Interviewer: The target is a phage-associated protein from Lacticaseibacillus: MTMDRQYAVKAHTNIFLIRGREYEVTAPAKFDRITGELVDDKKLDDAAVELANEKYRQDMDIISPEEIKKYRANTNLSQRDLASLMGWCPTTLALYEKGAFPSEANNKALKALIIDRQIWRDIYKASRNVRMPQA

The starting design is a 69-residue minibinder: RLPRLRFVIRARPGEPLTADDVVAEDADRRPIPPEDVTARIRPEINGWLVTVTAIDGGRPRYRASIVPP

This is the structural model for those sequences.
């Protein structure tokens, strides 16, 4: 079904409140062409929310899902592998990659690991034979 | 170009967010009467997405995401 003539997608500016902080985000949003009203669109609305969440992450020095994914790709680790190295349940890392904000402790641990790529390269090579202590 | 509106959401720790927790303000920081405000709330990964529609000339106004403290 096409909704092209009944709806319009256009840039819309919203203010998001995250833990007492306001973030202004301009992102595509869906509108009814006749009434001018904002219409729910899960894909567009989630994308706008993610832009706001990313502004909050930058503001509070929180690791982004993309940084975690990039690190896993560069080190050839699965979500399960990285969770195991960190001493976490596998679902914890999956949630972070979906955009959940980590705890302060987990955020610091991830940022420390990502800053020092040489340590992870050495841990990965050693893990072929033995599990390494959590860093 | 639509006017920018700002709204204030008051959240109580440990309780579900309800429409009564939504206080909307226009661009001049004047309260919009509660009868002219509709809030739709859905969960998202870090809290709640609140979509606020204010009846001020029939134009939609706000969305918000709330992350509890």
């Amino acid at each position: 079904m096409t909704m092209d003539r009944q709806y319009a997608v256009k840039a819309h500016t919203n203010i998001f409140l995250i833990r007492g902080r306001e973030y202004e985000v301009t992102a595509p949003a869906k509108f009814d062409r006749i009434t001018g009203e904002l219409v729910d669109d899960k894909k567009l609305d989630d994308a706008a929310v993610e832009l706001a969440n990313e502004k909050y992450r930058q503001d509070m020095d929180i690791i982004s899902p993309e940084e975690i994914k990039k690190y896993r790709a560069n080190t050839n680790l699965s979500q399960r592998d990285l969770a195991s190295l960190m001493g976490w349940c596998p679902t914890t890392l999956a949630l972070y990659e979906k955009g959940a904000f980590p705890s302060e402790a987990n955020n610091k641990a991830l940022k420390a690991l990502i800053i020092d790529r040489q340590i992870w390269r050495d841990i990965y090579k050693a893990s072929r034979n033995v599990r390494m202590p959590q860093a | 170009r639509l006017p920018r509106l700002r709204f204030v959401i008051r959240a109580r720790p440990g309780e579900p967010l309800t429409a009564d927790d939504v206080v909307a303000e226009d661009a001049d920081r004047r309260p919009i009467p509660p009868e002219d405000v509709t809030a739709r709330i859905r969960p998202e990964i870090n809290g709640w997405l609140v979509t606020v529609t204010a009846i001020d000339g029939g134009r939609p106004r706000y969305r918000a995401s709330i992350v509890p403290p």

Where do they meet?

Designer: The binder lies against the target's strand around Asn14 to Ile18, the loop and helix from Glu37 to Val49, and the Gly99 to Phe101 loop. All structures and binding outcomes here are computed, not measured.

Interviewer: What about changing the binder's arginine 61 to glutamate?

Designer: Arg61, on the last strand, has no steady target contact. Predicted affinity is essentially unchanged, so the starting design stays. Glu61 hydrogen-bonds with target His12 and Leu38, but binder Pro60 loses Glu37 and Leu38, perhaps an even trade.

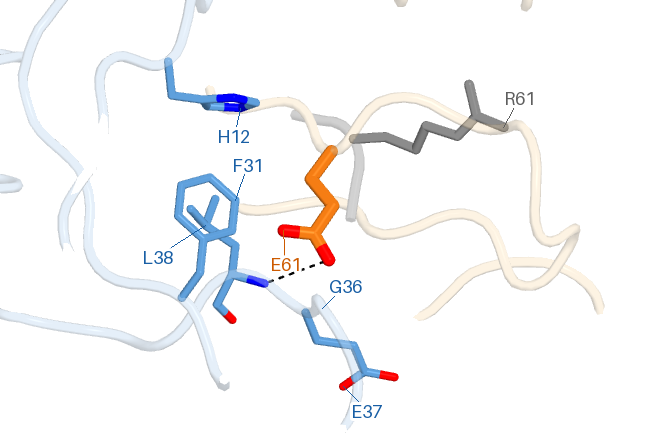
Arginine 61 to glutamate near target His12, Glu37 and Leu38, with the old side chain gray, the new orange and target residues blue. Each close-up shows one of several predicted models, with close polar atoms joined by dashes; the text counts only contacts that most of the models share.

Interviewer: And leucine 2 to proline, alanine 64 to arginine and serine 65 to leucine?

Designer: Leu2 has no steady contact, Ala64 grazes target Ile15 and Phe16, and Ser65 rests on Phe16 and Val49. Predicted affinity rises, making this the best design so far. The pose shifts: Arg64 pairs backbones with target Ile15 and Leu17 and salt-bridges to Asp45, while Leu65 meets Leu17. Strand pairing may explain the gain, though no change is isolated.

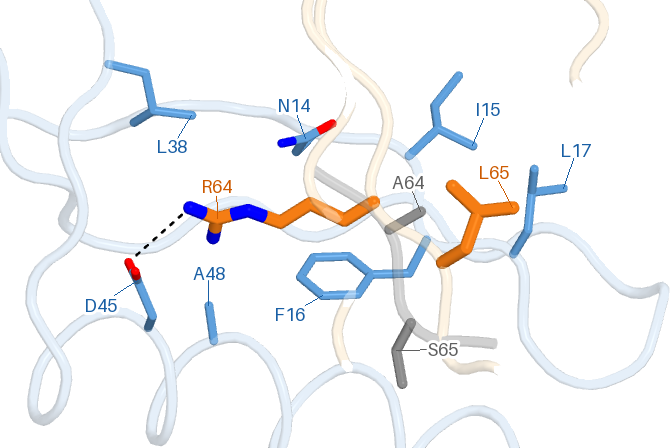
Alanine 64 to arginine and serine 65 to leucine, near target Ile15, Phe16, Leu17 and Asp45.

Interviewer: Arginine 42 to tyrosine, arginine 63 to methionine and isoleucine 66 to tyrosine?

Designer: Arg42 salt-bridges to target Asp46, Arg63 touches Ile15, and Ile66 lies against Ile18 and Val49, pairing backbones with Leu17. This mutant comes out far behind in the prediction. Tyr42 turns to target Asp40, Met63 keeps Ile15, and Tyr66 reaches Phe16 and Asn53. Losing the salt bridge and some strand pairing could both contribute.

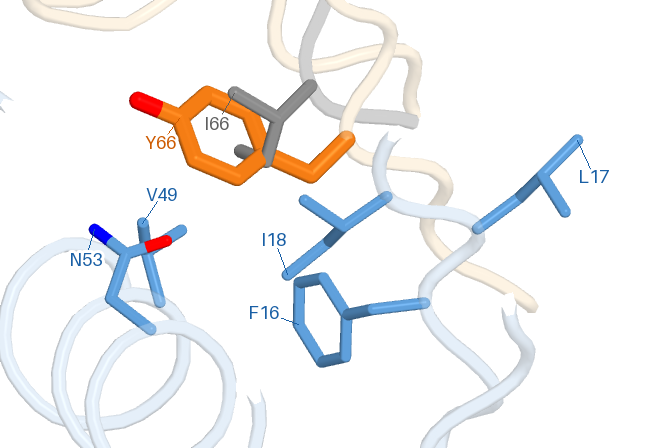
Isoleucine 66 to tyrosine, near target Phe16, Ile18, Val49 and Asn53.

Interviewer: Isoleucine 45 to lysine?

Designer: This loop residue sits against target Lys98, Gly99 and Ala100. Predicted affinity falls sharply, and no reliable binding arrangement emerges. A positive charge may be unwelcome on that small patch beside Lys98.

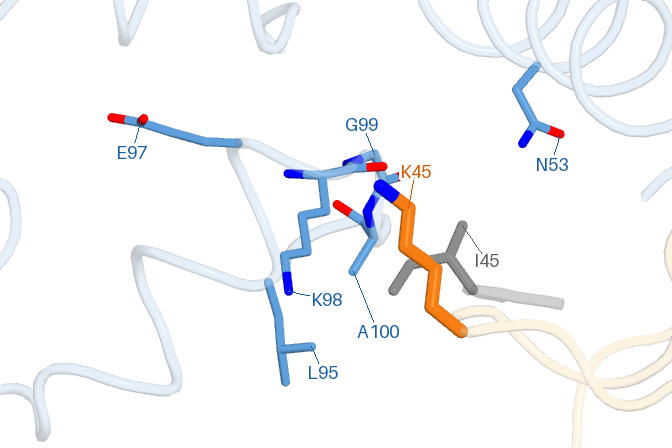
Isoleucine 45 to lysine, overlaid on the earlier pose near target Lys98, Gly99 and Ala100.

Interviewer: Isoleucine 45 to tyrosine, then?

Designer: From the same starting contacts, the change is expected to reduce affinity. Tyr45 reaches target Leu95 but leaves Gly99, suggesting that a ring fits this loop less snugly.

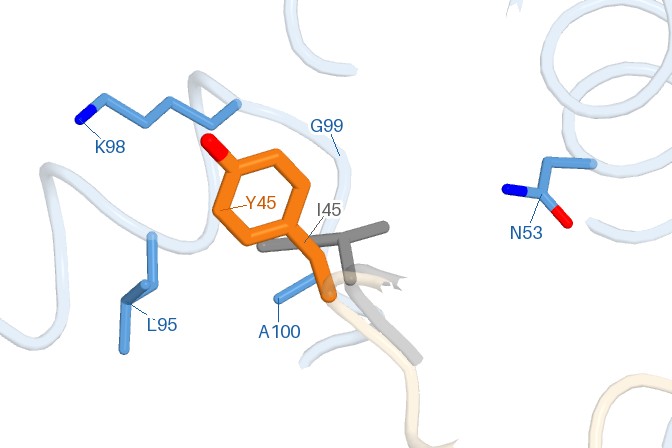
Isoleucine 45 to tyrosine, near target Leu95, Lys98 and Ala100.

Interviewer: Isoleucine 45 to phenylalanine, arginine 64 to glutamate and leucine 65 to phenylalanine?

Designer: Ile45 holds that loop, Arg64 the target's strand and Asp45, and Leu65 its Leu17. Predicted affinity is far lower, with no dependable pose. Glu64 might repel target Asp45, but either phenylalanine could also be responsible.

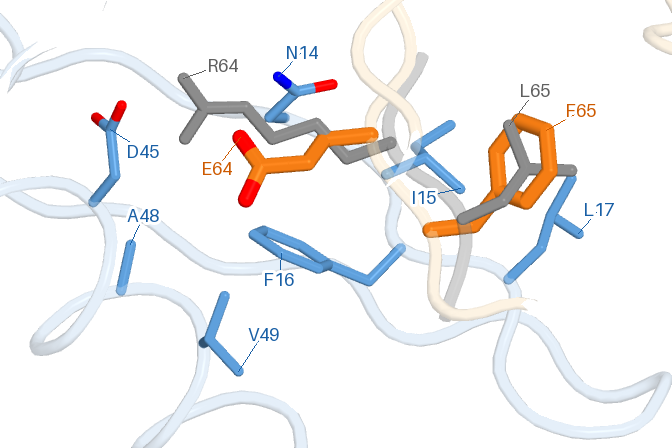
Arginine 64 to glutamate and leucine 65 to phenylalanine, overlaid on the earlier pose near target Phe16, Leu17 and Asp45.

Interviewer: Glutamate 44 to asparagine, tyrosine 62 to arginine and arginine 63 to glutamate?

Designer: Glu44 skims target Val49 and Asn53, Tyr62 rests on His12 and Leu38 and hydrogen-bonds to the Leu38 backbone, and Arg63 touches Ile15. The combination is predicted to be harmful. The replacements hardly reach the target, and binder Arg64 loses its backbone bond to Ile15, so the interface probably loosens.

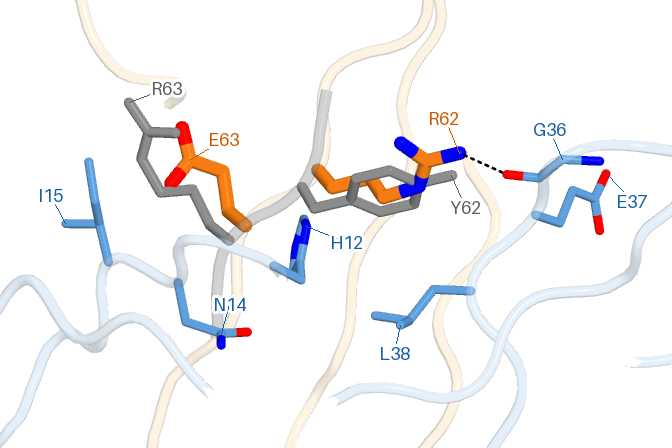
Tyrosine 62 to arginine and arginine 63 to glutamate, near target Ile15, Glu37 and Leu38.

Interviewer: Asparagine 46 to tyrosine?

Designer: Asn46, in a loop, hydrogen-bonds to the backbone of target Gly99 and Phe101. The change is predicted to be harmless, but brings no gain and isn't kept. Tyr46 lies against target Val49 and Phe101, so nonpolar contact may offset the lost bonds.

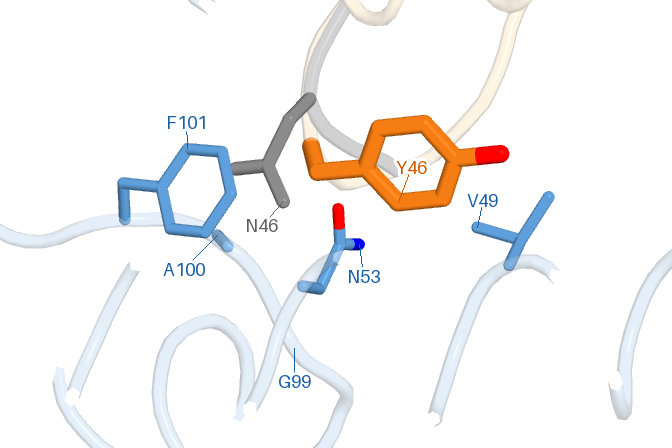
Asparagine 46 to tyrosine, near target Val49, Gly99 and Phe101.

Interviewer: Glutamate 44 to tryptophan?

Designer: Glu44 only brushes target Val49 and Asn53. Predicted affinity falls. Trp44 presses against both, but binder Tyr62 loses its hydrogen bond to Leu38. Bulk here may disturb the fit elsewhere.

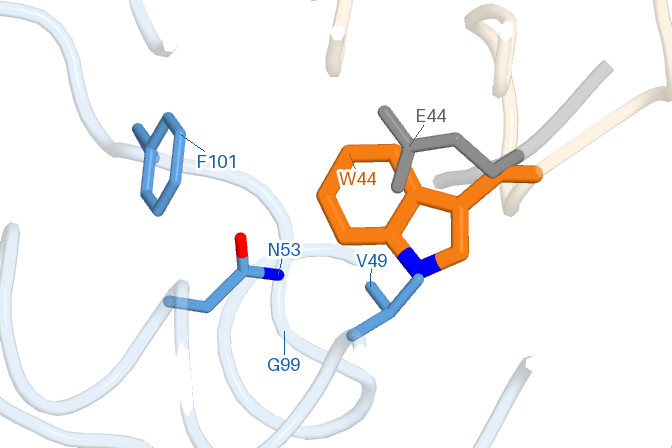
Glutamate 44 to tryptophan, near target Val49 and Asn53.

Interviewer: Isoleucine 45 to tryptophan?

Designer: Again, Ile45 contacts target Lys98 to Ala100. The mutant comes out far behind in the prediction and finds no convincing pose. As with tyrosine, the ring is probably too bulky.

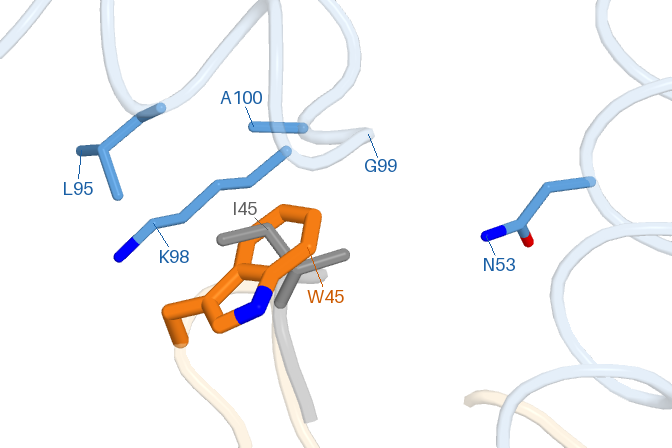
Isoleucine 45 to tryptophan, near target Leu95, Lys98, Gly99 and Ala100.

Interviewer: Leucine 65 to isoleucine?

Designer: Leu65 leans on target Leu17. Predicted affinity holds level, and leucine stays. Ile65 makes the same contact, so either nonpolar shape seems to serve.

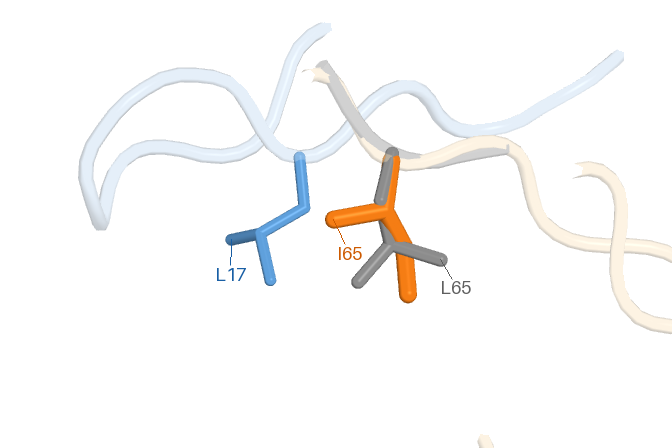
Leucine 65 to isoleucine, beside target Leu17.

Interviewer: Aspartate 56 to methionine?

Designer: Asp56, on the fourth strand, has no steady target contact. The change is expected to enhance affinity, giving a new best design so far. Met56 makes no steady contact either. Binder Arg64 now hydrogen-bonds to target Asn14, but the contacts don't really explain the gain.

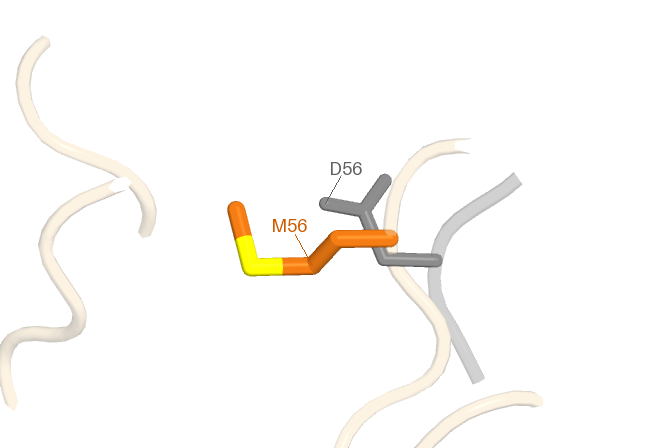
Aspartate 56 to methionine, with no target residue close enough to draw.

Interviewer: Isoleucine 66 to threonine?

Designer: Ile66 nestles among target Phe16, Ile18 and Val49 and pairs backbones with Leu17. Predicted affinity falls steeply. Thr66 keeps the pairing but loses the side-chain contacts, which suggests that it is too small and polar for this hydrophobic patch.

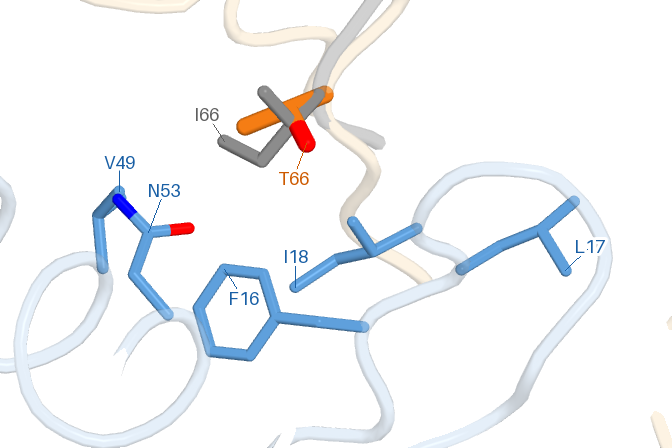
Isoleucine 66 to threonine, near target Phe16, Leu17, Ile18 and Val49.

Interviewer: Arginine 42 to tyrosine on its own?

Designer: Arg42, on the third strand, salt-bridges to target Asp46, despite Lys42 nearby. Predicted affinity is lower. Tyr42 hydrogen-bonds to target Asp40 instead, apparently a poor substitute for the charge pair.

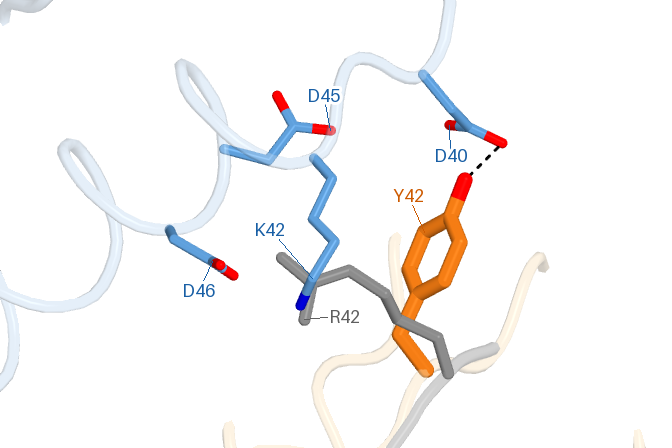
Arginine 42 to tyrosine, near target Asp40, Lys42 and Asp46.

Interviewer: Arginine 40 to tyrosine, isoleucine 45 to arginine and arginine 63 to serine?

Designer: Arg40 salt-bridges to target Asp40 and bonds to the Leu38 backbone, Ile45 touches Gly99 and Ala100, and Arg63 touches Ile15. Together they are predicted to be very harmful. Tyr40 keeps a hydrogen bond to Asp40 without the charge pair, Arg45 lies against target Lys98, and Ser63 scarcely reaches Ile15. Any of these might contribute.

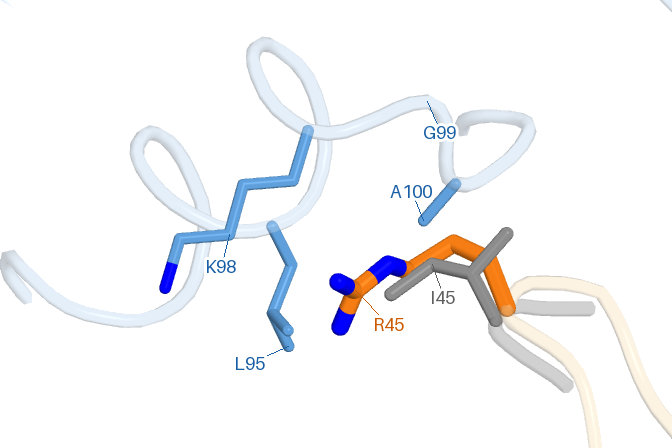
Isoleucine 45 to arginine, near target Lys98, Gly99 and Ala100.

Interviewer: Tyrosine 62 to threonine?

Designer: Tyr62 covers target Leu38 and hydrogen-bonds to its backbone. This mutant comes out behind in the prediction. Thr62 just grazes Leu38 and is probably too short to make that bond.

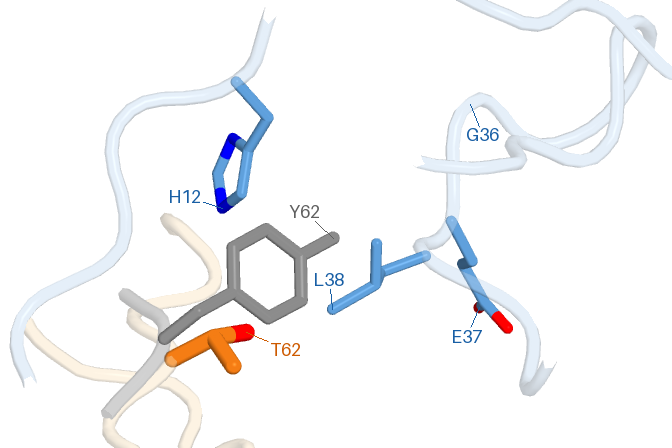
Tyrosine 62 to threonine, near target Glu37 and Leu38.

Interviewer: Arginine 63 to tyrosine?

Designer: Arg63 rests on target Ile15. Predicted affinity rises, and the change is kept. Tyr63 also contacts Ile15, while binder Tyr62 gains Glu37 and Leu65 loses Leu17. A ring may suit this nonpolar neighbor better, though the contacts don't settle it.

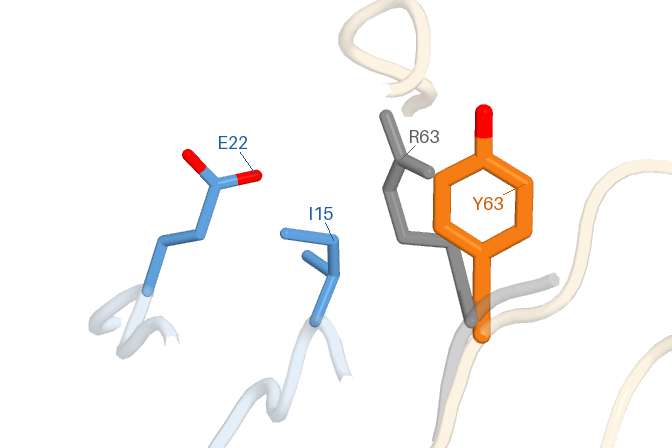
Arginine 63 to tyrosine, near target Ile15 and Glu22.

Interviewer: Which design is best overall?

Designer: That last mutant, carrying Pro2, Met56, Tyr63, Arg64 and Leu65. Its modelled interface is confident, and its predicted affinity is far higher than at the start. Its sequence is: RPPRLRFVIRARPGEPLTADDVVAEDADRRPIPPEDVTARIRPEINGWLVTVTAIMGGRPRYYRLIVPP

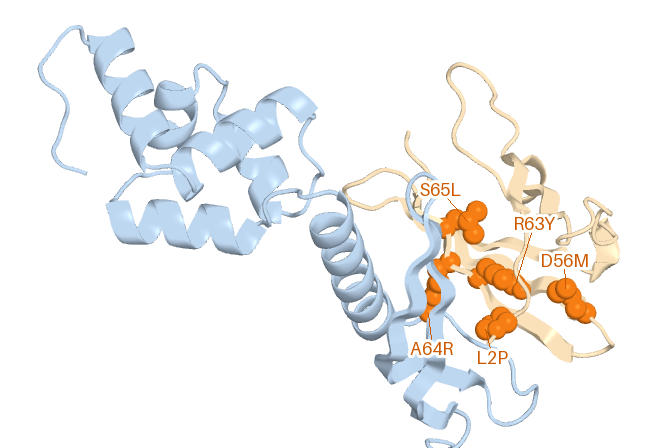
The final complex, with the target pale blue, the binder pale orange and side chains that differ from the start as orange spheres.

Interviewer: What does this target want from a binder?

Designer: The predictions favor a strand pairing with target Ile15 and Leu17 through binder positions 64 and 66. Isoleucine at 66 fills the patch by target Ile18 and Val49, and tyrosines at 62 and 63 meet Leu38 and Ile15. Arginines at 40, 42 and 64 face target Asp40, Asp46 and Asp45, though only 42 is tested alone. Position 45 prefers compact, nonpolar isoleucine against target Gly99 and Ala100, while 46 accepts asparagine or tyrosine and 65 leucine or isoleucine. The predictions disfavor positive charge or large rings at 45, tryptophan at 44, tyrosine at 42, and small polar side chains at 62 or 66.